# Tuning a minibinder against a histidine phosphatase

The target is a histidine phosphatase family protein from Bacteroidota, or possibly one domain of it. The binding site is made mostly of loops, with a pocket of arginines and histidines bordered by nonpolar and aromatic side chains.

Target sequence: MKLYLIRHGQPEIDLYAGFPGPKLGLVGKQQAKHICSILQSKNIYRLFASDYIRVIETLEPLLFAAPMIQHSSAIALRERENEHESHESLVFRVQSWFTNNIHALTCDNTAIFSHCGPINMILSYLDPERVLIKYPFEDQYKCLTPTGGLWELEFDGNTLTRGELIFDGKVQNFSYLHGNG

The starting design, a helical minibinder of 68 residues: GSISPEHMSDFVQEVDRLLEAGNKEEVARLFLKYGKREGSVEDLAKKLFGKRAPEVLELVKEEIEREQ

Computed backbone of the complex, before any changes:
Amino acid sequence: MKLYLIRHGQPEIDLYAGFPGPKLGLVGKQQAKHICSILQSKNIYRLFASDYIRVIETLEPLLFAAPMIQHSSAIALRERENEHESHESLVFRVQSWFTNNIHALTCDNTAIFSHCGPINMILSYLDPERVLIKYPFEDQYKCLTPTGGLWELEFDGNTLTRGELIFDGKVQNFSYLHGNG
Amino acid sequence: GSISPEHMSDFVQEVDRLLEAGNKEEVARLFLKYGKREGSVEDLAKKLFGKRAPEVLELVKEEIEREQ
């Protein structure tokens, strides 16, 4: 079984936005298309997603291209709720959701579309010693996944065997090729 | 309201992409847009970029001055 973890694409910048926004920006939409092009070849039968609009917009190209994929929203996959939610609460809700919903007896490939925090919690749960997953990215906020980043995790039965960031979110930006000219 | 770490990370990543693309004008507009609420462009940059703030501001100094 393979498991794919996707952080939403780059949103429109709105430093004070609450649920459900902000939506994707132009870079984020390009990232969503590229994520779709990768995942179409991966035999995804089901996906789970946060209900934030930037997450939904990231998965939409895939659902349009492959409408037979089972799609489920999960509040447990939302980002940390600000200072009112403890780190421990985030860890608990994400890891409990993961253990209840991601079962090795399902032989189907699964995609999870979420945010920085929940993806960090899933990666840490699966590889607490950091020996099976390679981490090419970490920002100053301790996010292990760039926007539009796509992880491929491989299992033998219930056992993670390896993990890799197979897309780092870098896309060609057409919005400004000729700056202040 | 405080800015969430994810929104800070998103802002930093977008600025880095814009600088890589040479779009210093859009970076300046972002700093000016949010700098007022955070006190100043310098305060915003320190909050979001930490030790990188002087370098980032220097790269867009002229654009910030032009837009004020």
């Amino acid at each position: 079984m393979k498991l794919y973890l996707i952080r939403h694409g780059q949103p429109e910048i709105d430093l004070y936005a609450g649920f459900p926004g902000p939506k994707l920006g132009l870079v984020g939409k390009q990232q969503a298309k590229h994520i779709c092009s990768i995942l179409q070849s991966k035999n995804i039968y089901r996906l789970f997603a946060s209900d934030y609009i930037r997450v939904i917009e990231t998965l939409e190209p895939l659902l349009f291209a492959a409408p037979m994929i089972q799609h489920s929203s999960a509040i447990a996959l939302r980002e940390r709720e600000n200072e009112h939610e403890s780190h421990e609460s985030l860890v608990f809700r994400v890891q409990s959701w993961f253990t209840n919903n991601i079962h090795a007896l399902t032989c189907d490939n699964t995609a999870i579309f979420s945010h920085c925090g929940p993806i960090n919690m899933i990666l840490s749960y699966l590889d607490p010693e950091r020996v099976l997953i390679k981490y090419p990215f970490e920002d100053q906020y301790k996010c292990l996944t760039p926007t539009g980043g796509l992880w491929e995790l491989e299992f033998d039965g219930n056992t993670l065997t390896r993990g890799e960031l197979i897309f780092d979110g870098k896309v060609q930006n057409f919005s400004y090729l000729h700056g202040n000219g | 309201g405080s800015i969430s770490p994810e929104h800070m990370s998103d802002f930093v990543q977008e600025v880095d992409r814009l600088l890589e693309a040479g779009n210093k004008e859009e970076v300046a507009r972002l700093f000016l847009k949010y700098g007022k609420r955070e006190g100043s462009v310098e305060d915003l940059a320190k909050k979001l970029f930490g030790k990188r703030a002087p370098e980032v501001l220097e790269l867009v100094k002229e654009e910030i001055e032009r837009e004020q």

All structures and changes in binding here come from computation, not experiment. Each variant is compared with the parent sequence, meaning the best design up to that point.

## 1. What do Ile3 to Asp and Lys24 to Asn do?

The binder's Ile3, in its opening loop, rests against target Leu15 and Tyr16. Lys24, in helix 2, has no lasting contact with the target.

Predicted binding is weaker, so the parent sequence stays. Neither new residue engages the target, and the likely cost is the nonpolar contact that a small, charged aspartate cannot supply.

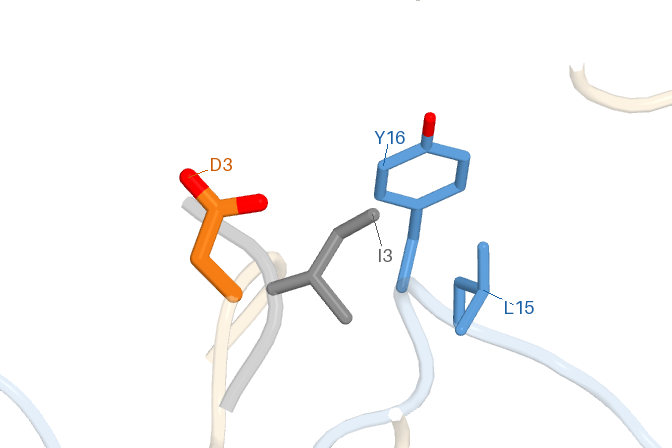
Ile3 to Asp near target Leu15 and Tyr16, with the old side chain gray, the new one orange and target residues blue. The close-ups each come from a single predicted structure, whose polar contacts are dashed; the discussion ignores those that don't recur across predictions.

## 2. How do Ser2 to Asp and Glu6 to Lys fare?

In the binder's loop, Ser2 grazes target Glu83. Glu6, in helix 1, forms salt bridges with target Arg7 and Arg54 and hydrogen bonds with His8 and His115, although it lies near Glu79.

The pair is computed to be unfavorable. Lys6 contacts target Tyr52 and Glu79 but gives up the arginines and histidines, while Asp2 sits near the like charge of Glu83. Both changes may hurt, despite a new hydrogen bond from binder Ser9 to target Arg7.

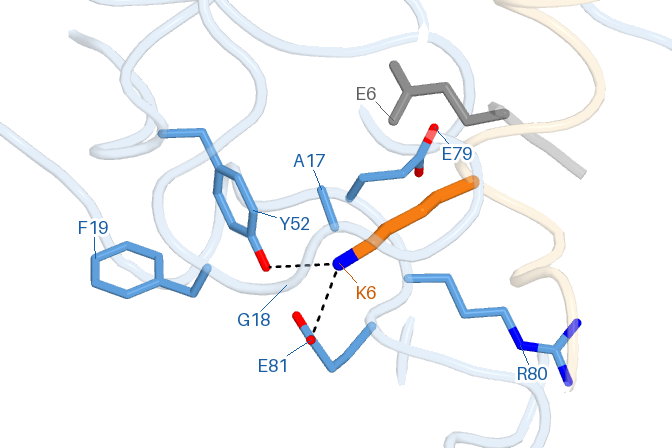
Glu6 to Lys, with target residues including Tyr52 and Glu79.

## 3. What follows from His7 to Trp and Arg37 to Phe?

Binder His7, in helix 1, lies against target Leu15 and hydrogen bonds to the backbone of Ala17. Arg37, in helix 2, leans on target Tyr16.

This variant comes out far behind in the prediction, and the binder cannot be placed reliably on the target. Tryptophan may be too bulky here, but there are no contacts to confirm that.

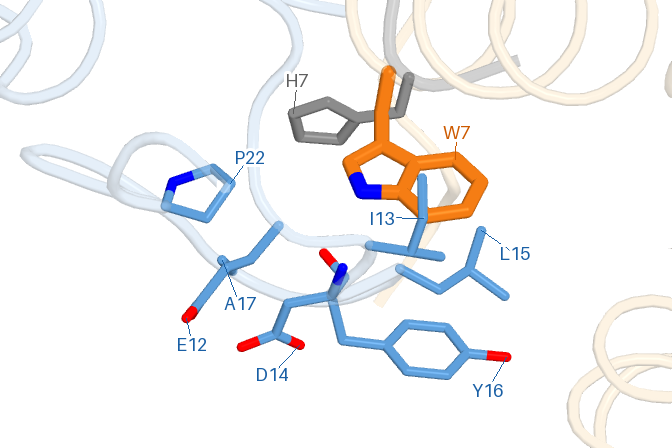
His7 to Trp, with target residues including Leu15, Tyr16 and Ala17.

## 4. What about Pro5 to Met and Leu48 to Met?

Pro5, in the binder's helix 1, only brushes target Tyr141. Leu48, in helix 3, uses its backbone to hydrogen bond with target Gln140 and Tyr141.

Predicted affinity is higher, and both mutations enter the parent sequence. Met5 settles against Tyr141, while Met48 keeps the backbone bonds and reaches target Leu15. The long, flexible side chains probably add useful nonpolar contact, though their shares cannot be separated.

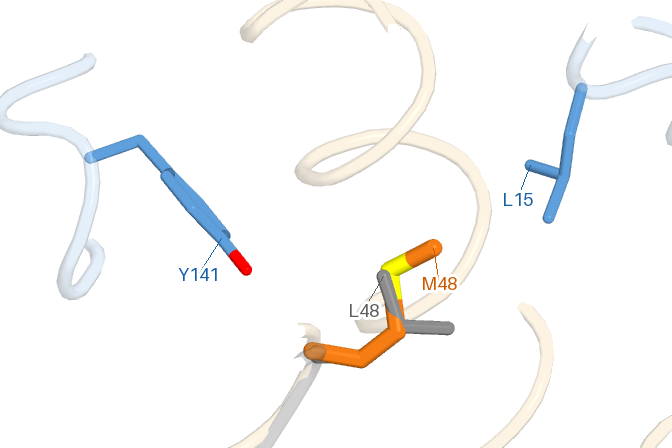
Leu48 to Met, with target Leu15 and Tyr141.

## 5. What does Met8 to Glu change?

The binder's Met8, in helix 1, sits against target Tyr141.

The mutation is computed to be unfavorable and is dropped. Glu8 still touches the ring, which suggests that a charged side chain suits this aromatic surface less well than a nonpolar one.

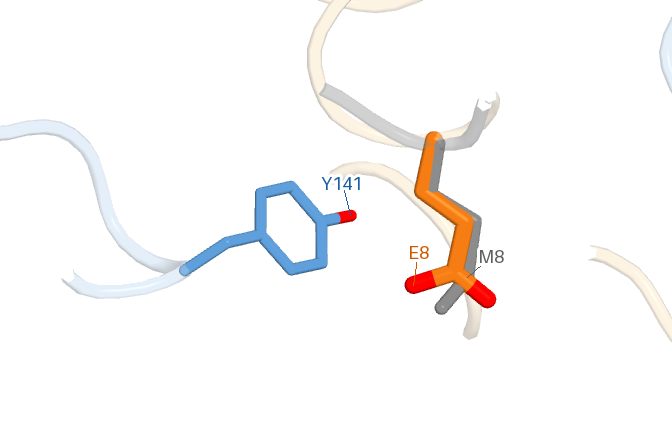
Met8 to Glu beside target Tyr141.

## 6. Where do His7 to Arg and Glu67 to Leu lead?

Binder His7 contacts target Leu15 and Ala17, whereas Glu67, in helix 4, has no steady partner on the target.

Predicted binding is much weaker. Arg7 keeps those contacts and adds a hydrogen bond to the backbone of target Gly21 and a salt bridge to Glu81, but it also approaches Arg54. That repulsion may outweigh the gains. Leu67 stays off the interface, although an indirect effect is possible.

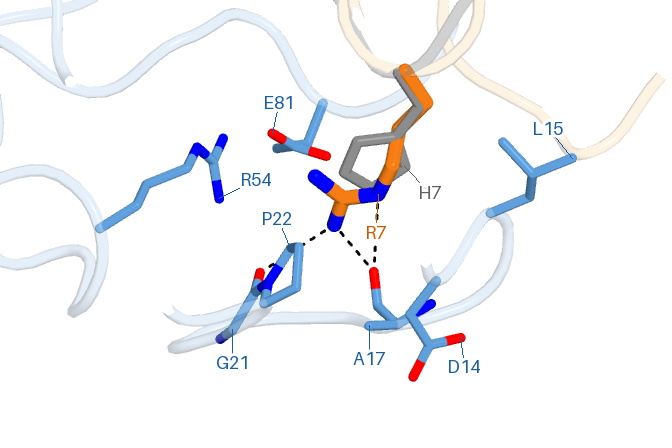
His7 to Arg, with target residues including Gly21, Arg54 and Glu81.

## 7. How do Glu14 to Asp and Arg17 to Gln compare with the parent sequence?

Both positions are in the binder's helix 1, where Glu14 rests on target Gln10 and Ile13, and Arg17 on Val27.

The result is much lower predicted affinity. Asp14 retains both neighbors and hydrogen bonds to Gln10, but Gln17 only skims the surface, and binder Asp10 loses its backbone bond to Gln10. Shorter side chains may loosen this stretch of helix against the target.

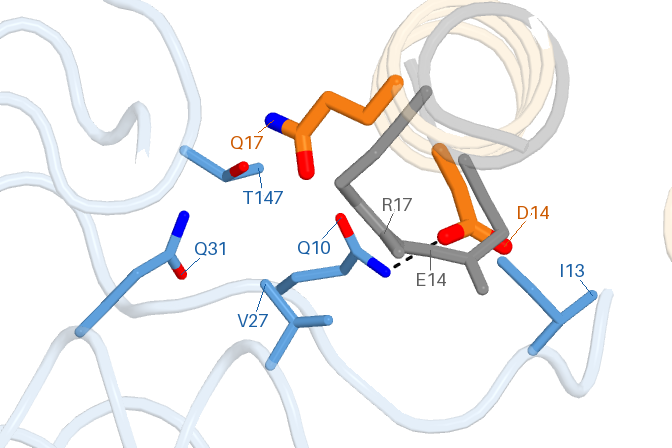
Glu14 to Asp and Arg17 to Gln, with target residues including Gln10, Ile13 and Val27.

## 8. What happens with Glu14 to Gly and Lys47 to Tyr?

Binder Glu14 spans target Gln10 and Ile13, while Lys47, in helix 3, has only glancing contact with target Tyr141.

The variant comes out behind in the prediction. Gly14 hardly reaches Gln10, and Tyr47 still just grazes Tyr141. Binder Arg17 gains a hydrogen bond to target Thr147, but binder Tyr34 no longer rests on Ile13. Reduced cover of Ile13 and glycine's poor fit in helices are plausible causes.

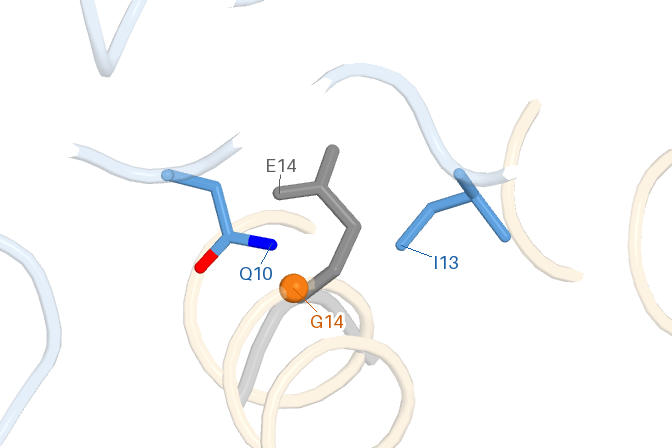
Glu14 to Gly, with target Gln10 and Ile13.

## 9. What if His7 to Arg comes with Leu59 to Lys?

In the parent sequence, His7 still meets target Leu15 and Ala17. Leu59, in helix 4, makes no sustained target contact.

Predicted binding is weaker. Arg7 bonds to the target backbone and Glu81 but again lies near Arg54, a possible source of repulsion, and Lys59 finds no partner. The contacts do not explain why the loss is smaller than in variant 6.

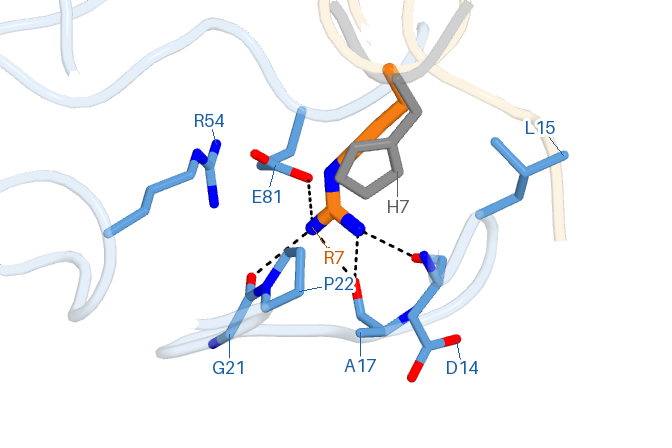
His7 to Arg, with target residues including Asp14, Arg54 and Glu81.

## 10. What comes of Ile3 to Ala and His7 to Glu?

These binder residues share one target loop, with Ile3 on Leu15 and Tyr16, and His7 on Leu15 and Ala17.

Together the mutations are computed to be strongly unfavorable. Both new side chains make only faint contact, and the Ala17 hydrogen bond disappears. Each probably surrenders part of the hold on this loop.

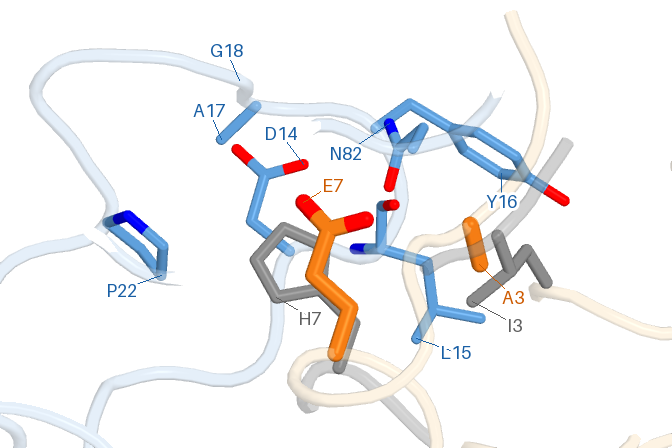
His7 to Glu and Ile3 to Ala, with target residues including Leu15, Tyr16 and Ala17.

## 11. How does Gln13 to Met fare?

Gln13, in the binder's helix 1, touches target Pro146 and hydrogen bonds to both the backbone and side chain of Thr147.

Predicted affinity is essentially unchanged, and the parent sequence keeps glutamine. Met13 lies against target Phe137 and Pro146, so nonpolar contact seems to offset the lost bonds.

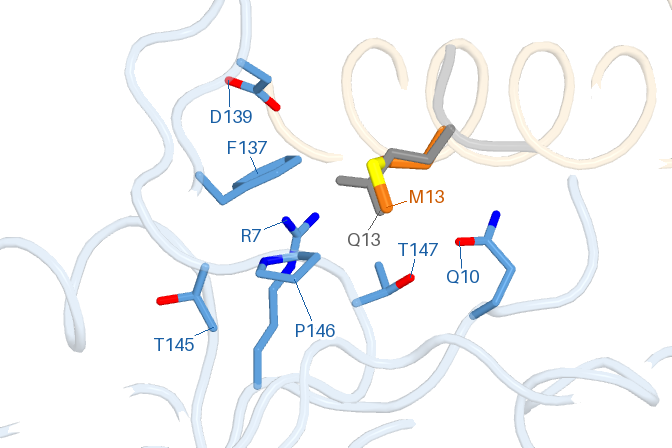
Gln13 to Met, with target residues including Phe137, Pro146 and Thr147.

## 12. What do His7 to Trp and Arg37 to Tyr do?

Binder His7 adjoins target Leu15 and Ala17, and binder Arg37 lies along Tyr16.

Predicted binding is far weaker. As in variant 3, no dependable bound arrangement emerges. The shared tryptophan is a suspect, but both variants also replace Arg37 with an aromatic residue.

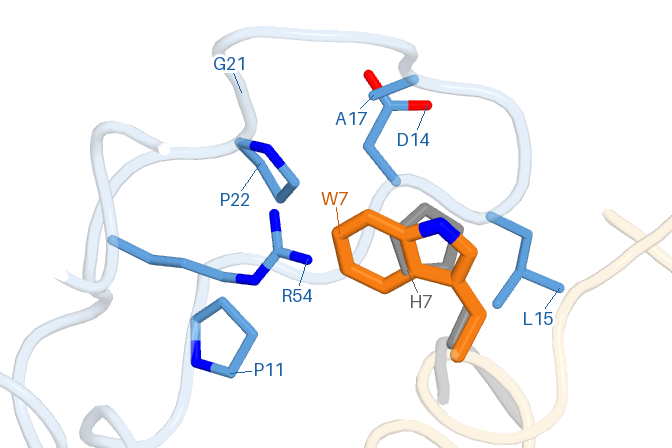
His7 to Trp, with target residues including Leu15, Ala17 and Arg54.

## 13. What is the effect of Ser9 to Asp?

The binder's Ser9, in helix 1, hydrogen bonds to target Asp139 and touches Tyr141.

This mutation comes out ahead in the prediction and joins the parent sequence. Asp9 keeps the Tyr141 contact and forms a salt bridge with target Arg7, which apparently outweighs the like charge of nearby Asp139.

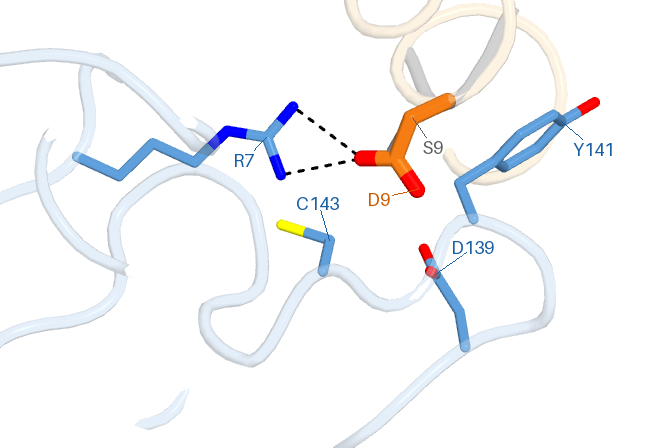
Ser9 to Asp, with target Arg7, Asp139, Tyr141 and Cys143.

## 14. What about Arg17 to Phe and Glu25 to Lys?

Binder Arg17 rests on target Val27, while Glu25, in helix 2, has no stable target contact.

The pair is computed to be favorable and is carried forward. Phe17 covers target Gln10 as well as Val27, and Lys25 remains off the interface. Elsewhere, binder Glu6 gains close contact with target Arg7, Asp9 bonds to the backbone of target Lys142 and Cys143, and Met48 loses its bond to Tyr141. An uncharged ring plausibly suits Val27, though Lys25 could contribute indirectly.

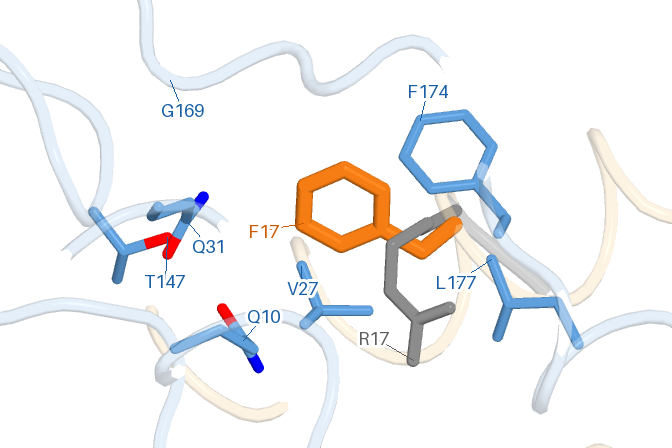
Arg17 to Phe, with target residues including Gln10, Val27 and Gln31.

## 15. What does Phe17 to Met change?

The binder's Phe17 now lies across target Gln10 and Val27.

The variant comes out about level in the prediction, so phenylalanine stays. Met17 touches target Val27 and Tyr176, while binder Lys47 loses a backbone bond to target Lys142. Either sizable nonpolar side chain appears to serve here.

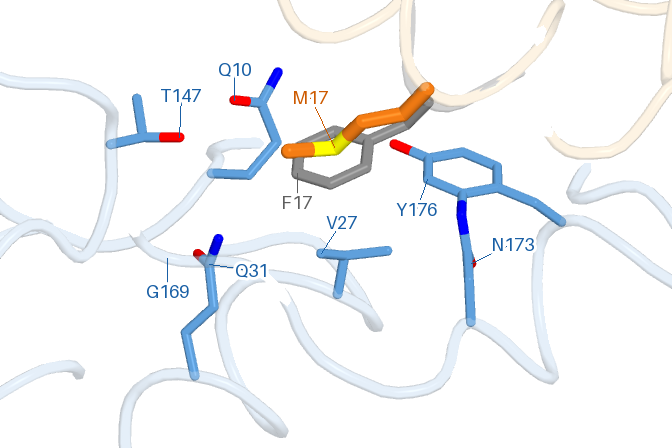
Phe17 to Met, with target residues including Gln10, Val27 and Tyr176.

## What this target wants

The best design is variant 14, whose predicted binding is far stronger than that of the start. It carries Pro5 to Met, Ser9 to Asp, Arg17 to Phe, Glu25 to Lys and Leu48 to Met.

Final sequence: GSISMEHMDDFVQEVDFLLEAGNKKEVARLFLKYGKREGSVEDLAKKMFGKRAPEVLELVKEEIEREQ

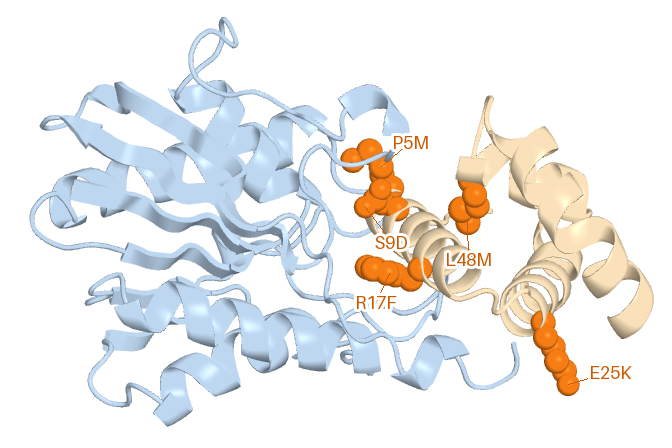
The final complex, with the target pale blue, the binder pale orange and side chains that differ from the start as orange spheres.

The predictions favor an acidic face on helix 1. Binder Glu6 reaches the target's arginine and histidine pocket, and Asp9 and Asp10 join it around target Arg7.

They also favor covering the target loop from Ile13 to Ala17, mostly with nonpolar or aromatic side chains. The binder does this with Ile3, His7, Phe11, Leu30, Tyr34 and Met48, helped by the longer polar residues Glu14 and Arg37. Binder position 8 prefers methionine to glutamate, position 17 takes phenylalanine or methionine, and position 13 accepts glutamine or methionine.

The computed results argue against lysine at binder position 6, shorter side chains at 3 and 14, and tryptophan, arginine or glutamate at 7, although each was tried only alongside another mutation. A new salt bridge is best judged together with the charges around it.